Fitting a nanobody to the loops and strands of a cupin

The site on this Azospirillum cupin posed a mixed chemical problem. Its loops carried aromatic rings among many acidic side chains, and its strands set hydrophobic residues beside charged ones. A binder had to cover nonpolar surface without stranding polar groups away from water. All structures and outcomes described here were predicted by a model, and none was measured.

The target: MSDARFGSLLEGLPAHPQPDEILTTLAALPGTRIERIVSTGQSSPDGFWYDQAWDEFVLLVAGAATLQVEGEGDRMLTPGDWALLPARTRHRVAATTASEPTVWLAVHVGEPAGEPG

The starting nanobody: QVQLQESGGGLVQPGSSLRLSCAASGFTFSGRYMHWVRQAPGKGPEWVSSIEPDGSSTNYATSVKGRFSISRDNPSKTLYLQMNSLRPEDSAVYYCARDRSSGFSFLIDSKDYRGQGTQVTVSS

Structure prediction before any mutation:
């Protein structure tokens, strides 16, 4: 049985803004989880910062966003831009554009063992 | 199946304290960010506080910082919110919520992973 799977990060995008981000697990491998995140204007709540105990790599594939890393100011991301967020790096998404879907590829490395939901 | 059950709400006077609890089951509690969210009548959900999986980092909305304290006990799969110096504007139904499997974003309006809520009413 082949485990190979194929897809496109740009397929199945919403035509209209959504109430929530759309999360799709692309791969759940030992020690590594890869997901697509689609934002349609959502952002982190005021005062919220992630401070996770695992590494995360994110790539912006479409749209636009503002990433904040505590102590480093705002970083505007456009397609092709990426960020490596080591464990204990406080960060948040300050904005995503509402004019088109913002598509992220996120890779989580060393995430604690837990059932995906 | 994910299950969350909030308790500890009540009717109190301004300046009082309450401690909310949330019993969790159906998922690996110690592997997830947990949140408190509240909803006042006629308003949308408002994020209150979050705590990372091992409890070592916490976040608070500006409106409650310094008055509320989030904590967790991973062995008993229980989340807590200590609410001090309560104000009438803190009146709401309080929900605990499990983070979705994204370390990057939180979905305040998602009903998929929150309980039935516990009512907190602060009135003179």
């Amino acid at each position: 049985m082949s485990d190979a799977r194929f897809g496109s990060l740009l397929e199945g995008l919403p035509a209209h803004p959504q109430p929530d981000e759309i999360l799709t697990t692309l791969a759940a491998l030992p020690g590594t989880r890869i997901e697509r995140i689609v934002s349609t204007g959502q952002s982190s709540p005021d005062g919220f910062w992630y401070d996770q105990a695992w590494d995360e790599f994110v790539l912006l594939v479409a749209g636009a966003a503002t990433l904040q890393v505590e102590g480093e100011g705002d970083r505007m991301l456009t397609p092709g831009d990426w960020a490596l967020l080591p464990a204990r790096t406080r960060h948040r998404v300050a904005a995503t554009t509402a004019s088109e879907p913002t598509v992220w590829l996120a890779v989580h490395v060393g995430e604690p063992a837990g059932e995906p939901g | 199946q994910v299950q969350l059950q909030e308790s500890g709400g009540g009717l109190v006077q301004p300046g009082s304290s309450l401690r909310l609890s949330c019993a969790a089951s159906g998922f690996t509690f110690s592997g997830r960010y947990m949140h408190w969210v509240r909803q006042a009548p006629g308003k949308g959900p408002e994020w209150v506080s979050s705590i990372e999986p091992d409890g070592s980092s916490t976040n608070y909305a500006t409106s409650v910082k310094g008055r509320f304290s989030i904590s967790r006990d991973n062995p008993s799969k229980t989340l807590y919110l200590q609410m001090n110096s309560l104000r009438p504007e803190d009146s709401a139904v309080y929900y605990c919520a499990r983070d979705r499997s994204s370390g990057f974003s939180f979905l305040i309006d998602s009903k998929d992973y929150r309980g039935q809520g516990t009512q907190v009413t602060v009135s003179s």

Numbering ran sequentially along each chain, without an antibody scheme. Each mutant was made from the best design so far, called the template, and compared with it.

The first mutant combined Glu52→Asn and Ser57→Phe in CDR2 with Phe104→Val in CDR3, and it ranked higher. Asn52 gave up a salt bridge to target Arg88, but replaced a repulsion from target Asp51 with a hydrogen bond to its backbone. Phe57 traded a hydrogen bond for packing across target Trp49, Asp51 and Arg90. Val104 made a smaller footprint on the strands, meeting target Ile37, Val93 and Trp104. All three entered the template, their separate contributions unknown.

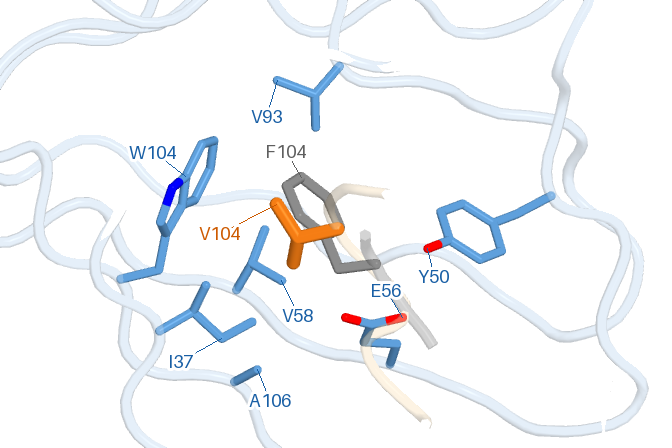
Phe104→Val near target Ile37, Val93 and Trp104, with the old side chain gray, the new one orange and target residues blue. Each close-up shows one of several predicted models, with close polar atoms joined by dashes; some don't hold up in repeat predictions, and the text doesn't count them.

With Asn52→His and Ser56→Gln in CDR2 and Ile108→Lys in CDR3, predicted binding was far weaker. Asn52 and Ser56 had hydrogen-bonded to target Asp51 and Arg88, respectively. Larger side chains may have crowded that patch, but no reliable complex emerged to show it.

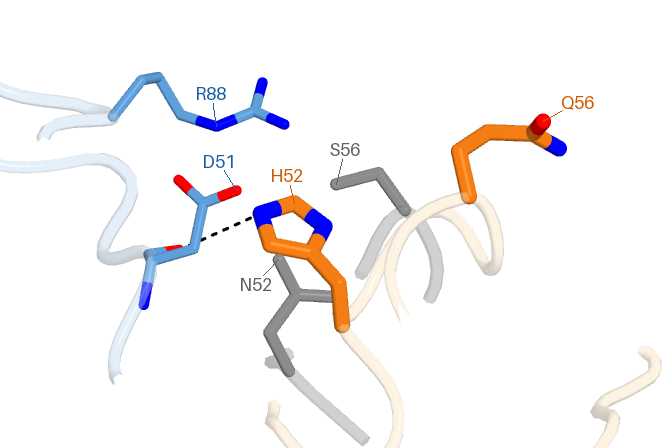
Asn52→His and Ser56→Gln beside target Asp51 and Arg88.

Pairing Phe57→Ser with Val104→Leu was predicted to diminish binding. Leucine added contact with target Val58 and a backbone hydrogen bond to target Ser44. Serine bonded to target Asp51 again but left target Trp49 and Arg90, which may have been the costlier change.

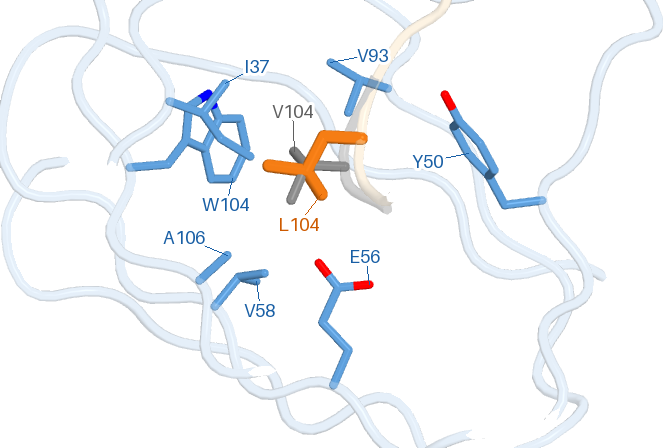
Val104→Leu among target Ile37, Val58, Val93 and Trp104.

Asn59→Ile, alone in CDR2, ranked far lower. The asparagine had rested against target Phe48 and Trp49 and hydrogen-bonded to the Trp49 backbone. An isoleucine side chain cannot make that bond, a plausible cause, although the mutant could not be placed with confidence.

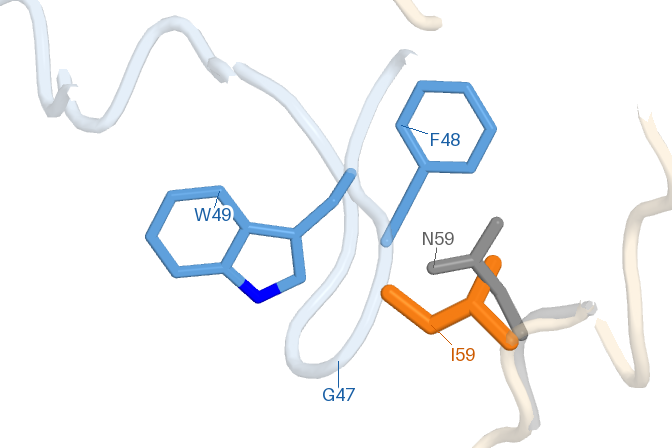
Asn59→Ile, laid onto the earlier pose, beside target Gly47, Phe48 and Trp49.

The CDR1 replacement Tyr33→Met was predicted to boost binding and was kept. Tyrosine had touched target Phe48 and Tyr50 and bonded to the backbone of target Trp49 and Asp51, whereas methionine simply lay against target Tyr50 and Asp51. Some CDR2 contacts disappeared, but binder Arg32 gained packing with target Trp54 and a salt bridge to target Glu111. The flexible side chain perhaps let CDR1 settle more favorably.

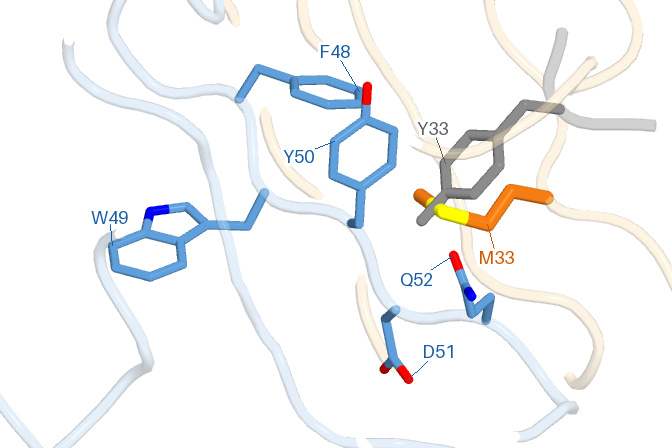
Tyr33→Met along the target loop from Phe48 to Gln52.

Arg32→Leu in CDR1 with Arg100→Tyr in CDR3 left predicted binding about the same, and the template stood. Leucine still touched target Trp54 but lost the salt bridge, while position 100 exchanged target Leu23 for target Arg33. A repulsion between binder Asp109 and target Asp20 also vanished, so gains may have offset losses.

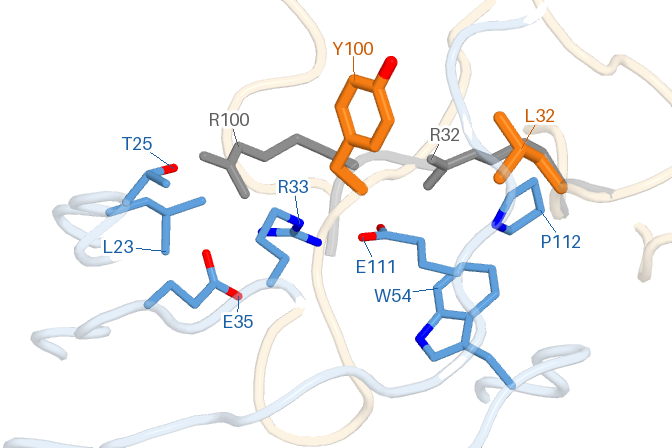
Arg100→Tyr and Arg32→Leu with target Leu23, Arg33, Trp54 and Glu111.

A mutant carrying Asn52→Phe in CDR2 and Gly103→Ile in CDR3 was expected to reduce affinity sharply. Phenylalanine could not preserve the hydrogen bond to target Asp51, and isoleucine put branched bulk where glycine had grazed target Tyr50. Without a trustworthy pose, neither could be singled out.

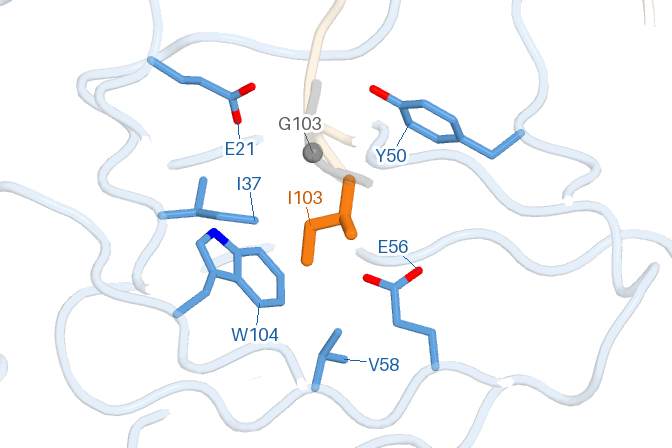
Gly103→Ile near target Glu21, Tyr50 and Glu56.

Pro53→Gln in CDR2 was predicted to be harmless, but was not retained. Both side chains only brushed the target around Asp51 and Ala53, which suggested that little depended on this position.

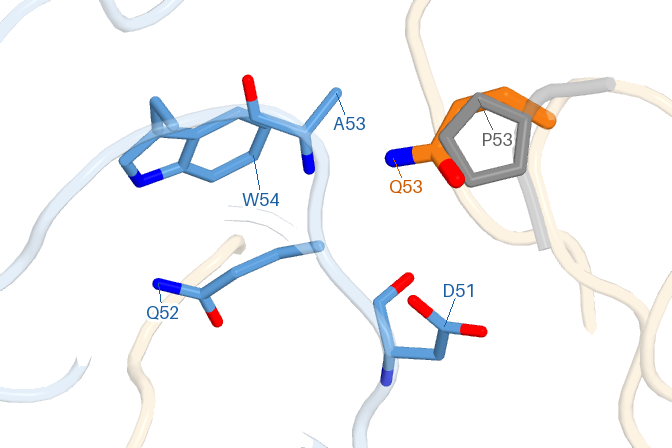
Pro53→Gln beside target Asp51, Gln52, Ala53 and Trp54.

Phe57→Ser, joined by Asp99→Gln and Asp109→Phe in CDR3, ranked level with the template and was set aside. Serine exchanged the ring's broad packing for a hydrogen bond to target Arg90. Meanwhile Gln99 leaned on target Tyr50 and Phe109 removed the repulsion from target Asp20, possibly in compensation.

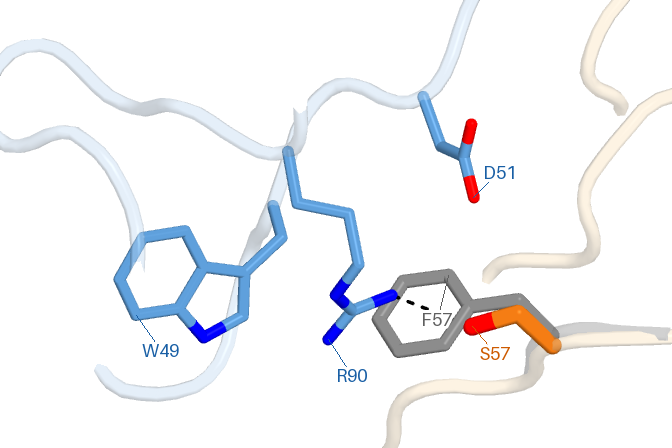
Phe57→Ser with target Trp49, Asp51 and Arg90.

For Arg32→Gln together with Phe57→Ser, predicted binding was much weaker. Glutamine kept none of arginine's steady contacts with target Trp54, Glu111 and Pro112, and serine no longer covered target Trp49. Hydrogen bonds from binder Asn52 and Ser105 also went. Loosening CDR1 and CDR2 together may have unsettled the wider interface.

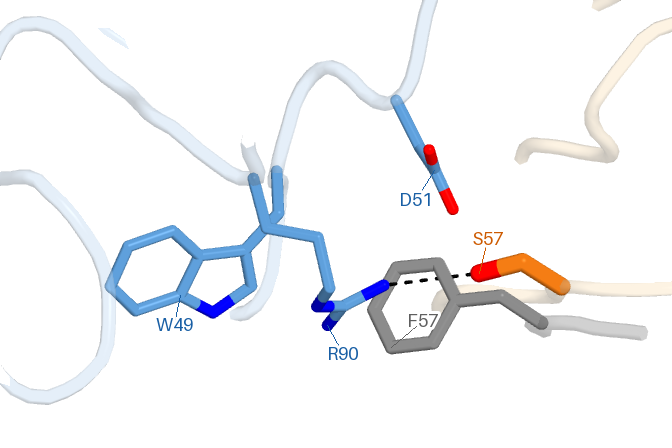
Phe57→Ser beside target Trp49, Asp51 and Arg90.

The combination of Asn59→Tyr in CDR2 with Val104→Tyr and Phe106→Gly in CDR3 was predicted to be harmful. Tyr59 reached target Asp51 and Arg90, and Tyr104 hydrogen-bonded to target Glu56. However, position 59 lost its bond to the backbone of target Trp49, and position 106 its packing against target Phe48. The new polar contacts may not have repaid those losses.

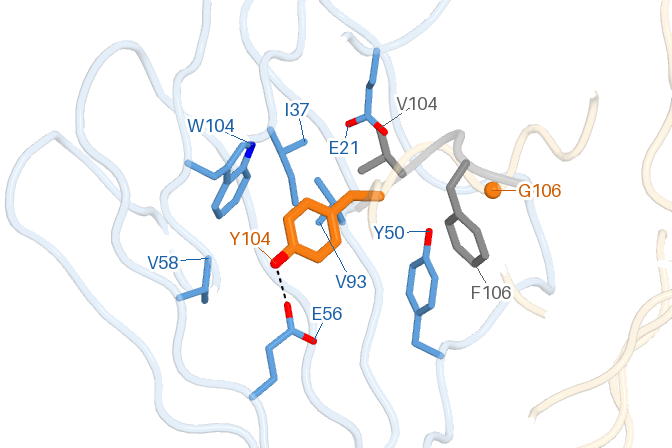
Val104→Tyr and Phe106→Gly with target Glu21, Tyr50, Glu56 and Trp104.

Asp99→Gln and Asp109→Asn, both in CDR3, were together expected to enhance affinity, and they joined the template. Gln99 only skimmed target Tyr50, and Asn109 had no lasting partner. The likely benefit was removing negative charge near an acidic surface, including the repulsion from target Asp20. Binder Val2, Thr28 and Arg32 also gained contacts with the target's C-terminal tail.

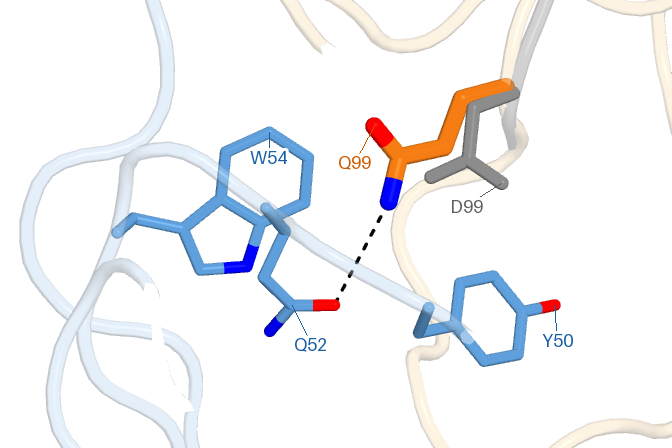
Asp99→Gln near target Tyr50, Gln52 and Trp54.

Thr28→Tyr in CDR1 was predicted to diminish binding greatly. Contact with target Pro112 and the backbone hydrogen bond to target Glu115 survived, but the side-chain bond to that glutamate did not. Tyrosine probably held its hydroxyl too far out. Binder Arg32 and Phe57 each lost some packing as well.

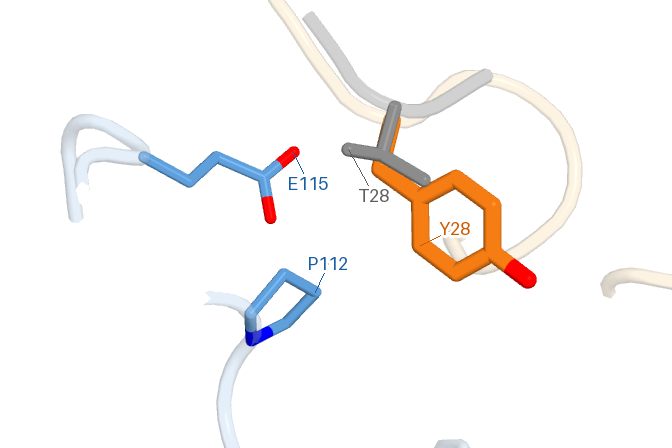
Thr28→Tyr beside target Pro112 and Glu115.

A CDR3 mutant with Ser101→Thr, Val104→Tyr and Ser110→Asn ranked lower. Thr101 added hydrogen bonds to target Arg33 and Glu111, Tyr104 again reached target Glu56, and Asn110 stayed clear. These contacts, mostly gains, did not explain the result.

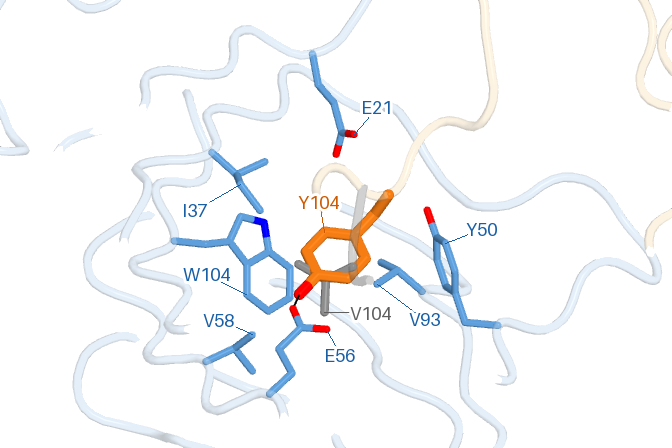
Val104→Tyr among target Ile37, Glu56, Val58, Val93 and Trp104.

Ser110→Asn by itself made no appreciable difference to predicted binding and was not kept. It gave up only a glancing contact with target Asp20. The preceding decline therefore probably involved binder position 101, 104 or both.

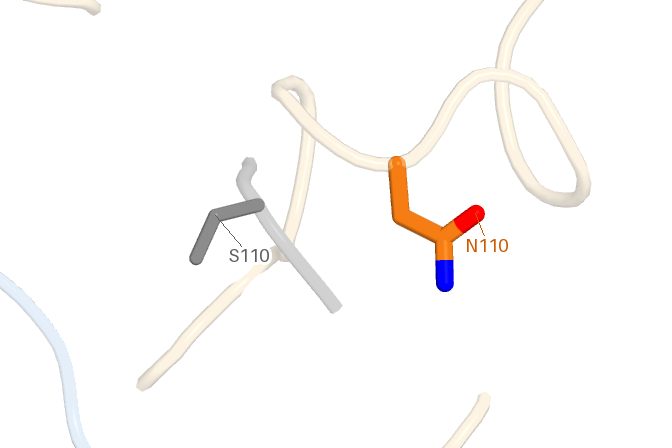
Ser110→Asn, with the old binder laid onto the new pose and no target residue close enough to draw.

Together, Arg32→Gln, Phe57→Ser and Val104→Leu were expected to reduce affinity. The nanobody shifted, and Leu104 met target Glu21 instead of target Val58, Val93 and Trp104. Position 32 lost its salt bridges to target Glu111 and Glu115, and position 57 its aromatic packing, so several causes were possible.

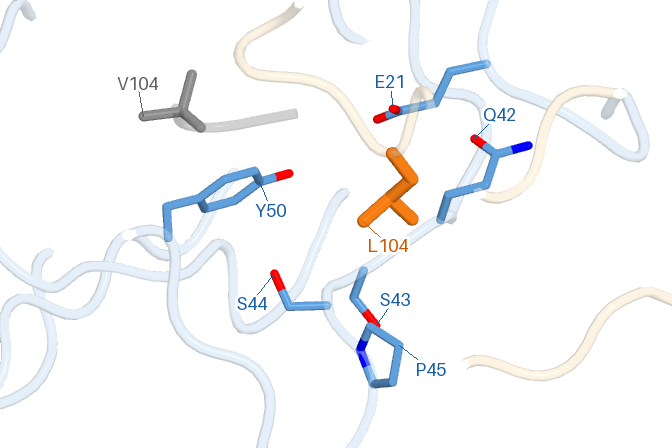
Val104→Leu, with the old binder laid onto the new pose, near target Glu21, Ser44 and Tyr50.

Tyr113→Phe, at the end of CDR3, ranked about equal and left the template unchanged. Either ring rested on target Pro116, so the hydroxyl appeared dispensable.

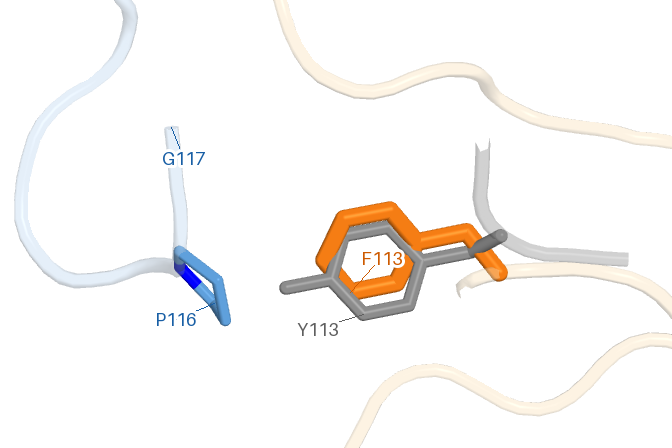
Tyr113→Phe beside target Pro116 and Gly117.

The best design overall carried Tyr33→Met, Glu52→Asn, Ser57→Phe, Asp99→Gln, Phe104→Val and Asp109→Asn. It ranked far higher than the starting nanobody, and its interface was predicted with confidence.

Its sequence: QVQLQESGGGLVQPGSSLRLSCAASGFTFSGRMMHWVRQAPGKGPEWVSSINPDGSFTNYATSVKGRFSISRDNPSKTLYLQMNSLRPEDSAVYYCARQRSSGVSFLINSKDYRGQGTQVTVSS

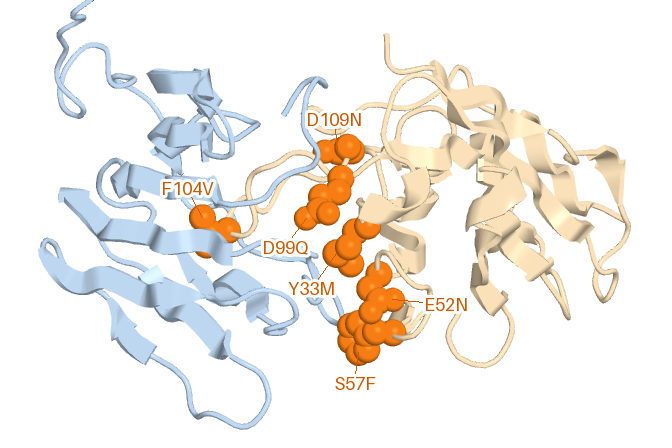
The whole final complex, with the target pale blue, the binder pale orange and side chains that differ from the start as orange spheres.

Along the target loop from Phe48 to Asp51, the predictions favored a binder with flexible methionine at 33, small hydrogen-bonding amides at 52 and 59, and an aromatic ring at 57. Against the hydrophobic strands they favored compact valine at binder position 104. Near the target's acidic residues they favored a short hydroxyl side chain at binder position 28, arginine at 32, and neutral amides at 99 and 109. Only the preferences at 28, 33 and 59 rested on single replacements, and Arg32 and Phe57 could each be lost in one combination without predicted cost.

The clearest things to avoid in the binder were tyrosine at 28 and isoleucine at 59. The predictions also disfavored combinations that enlarged residues 52, 103 or Val104, or that removed Arg32 and Phe57 together.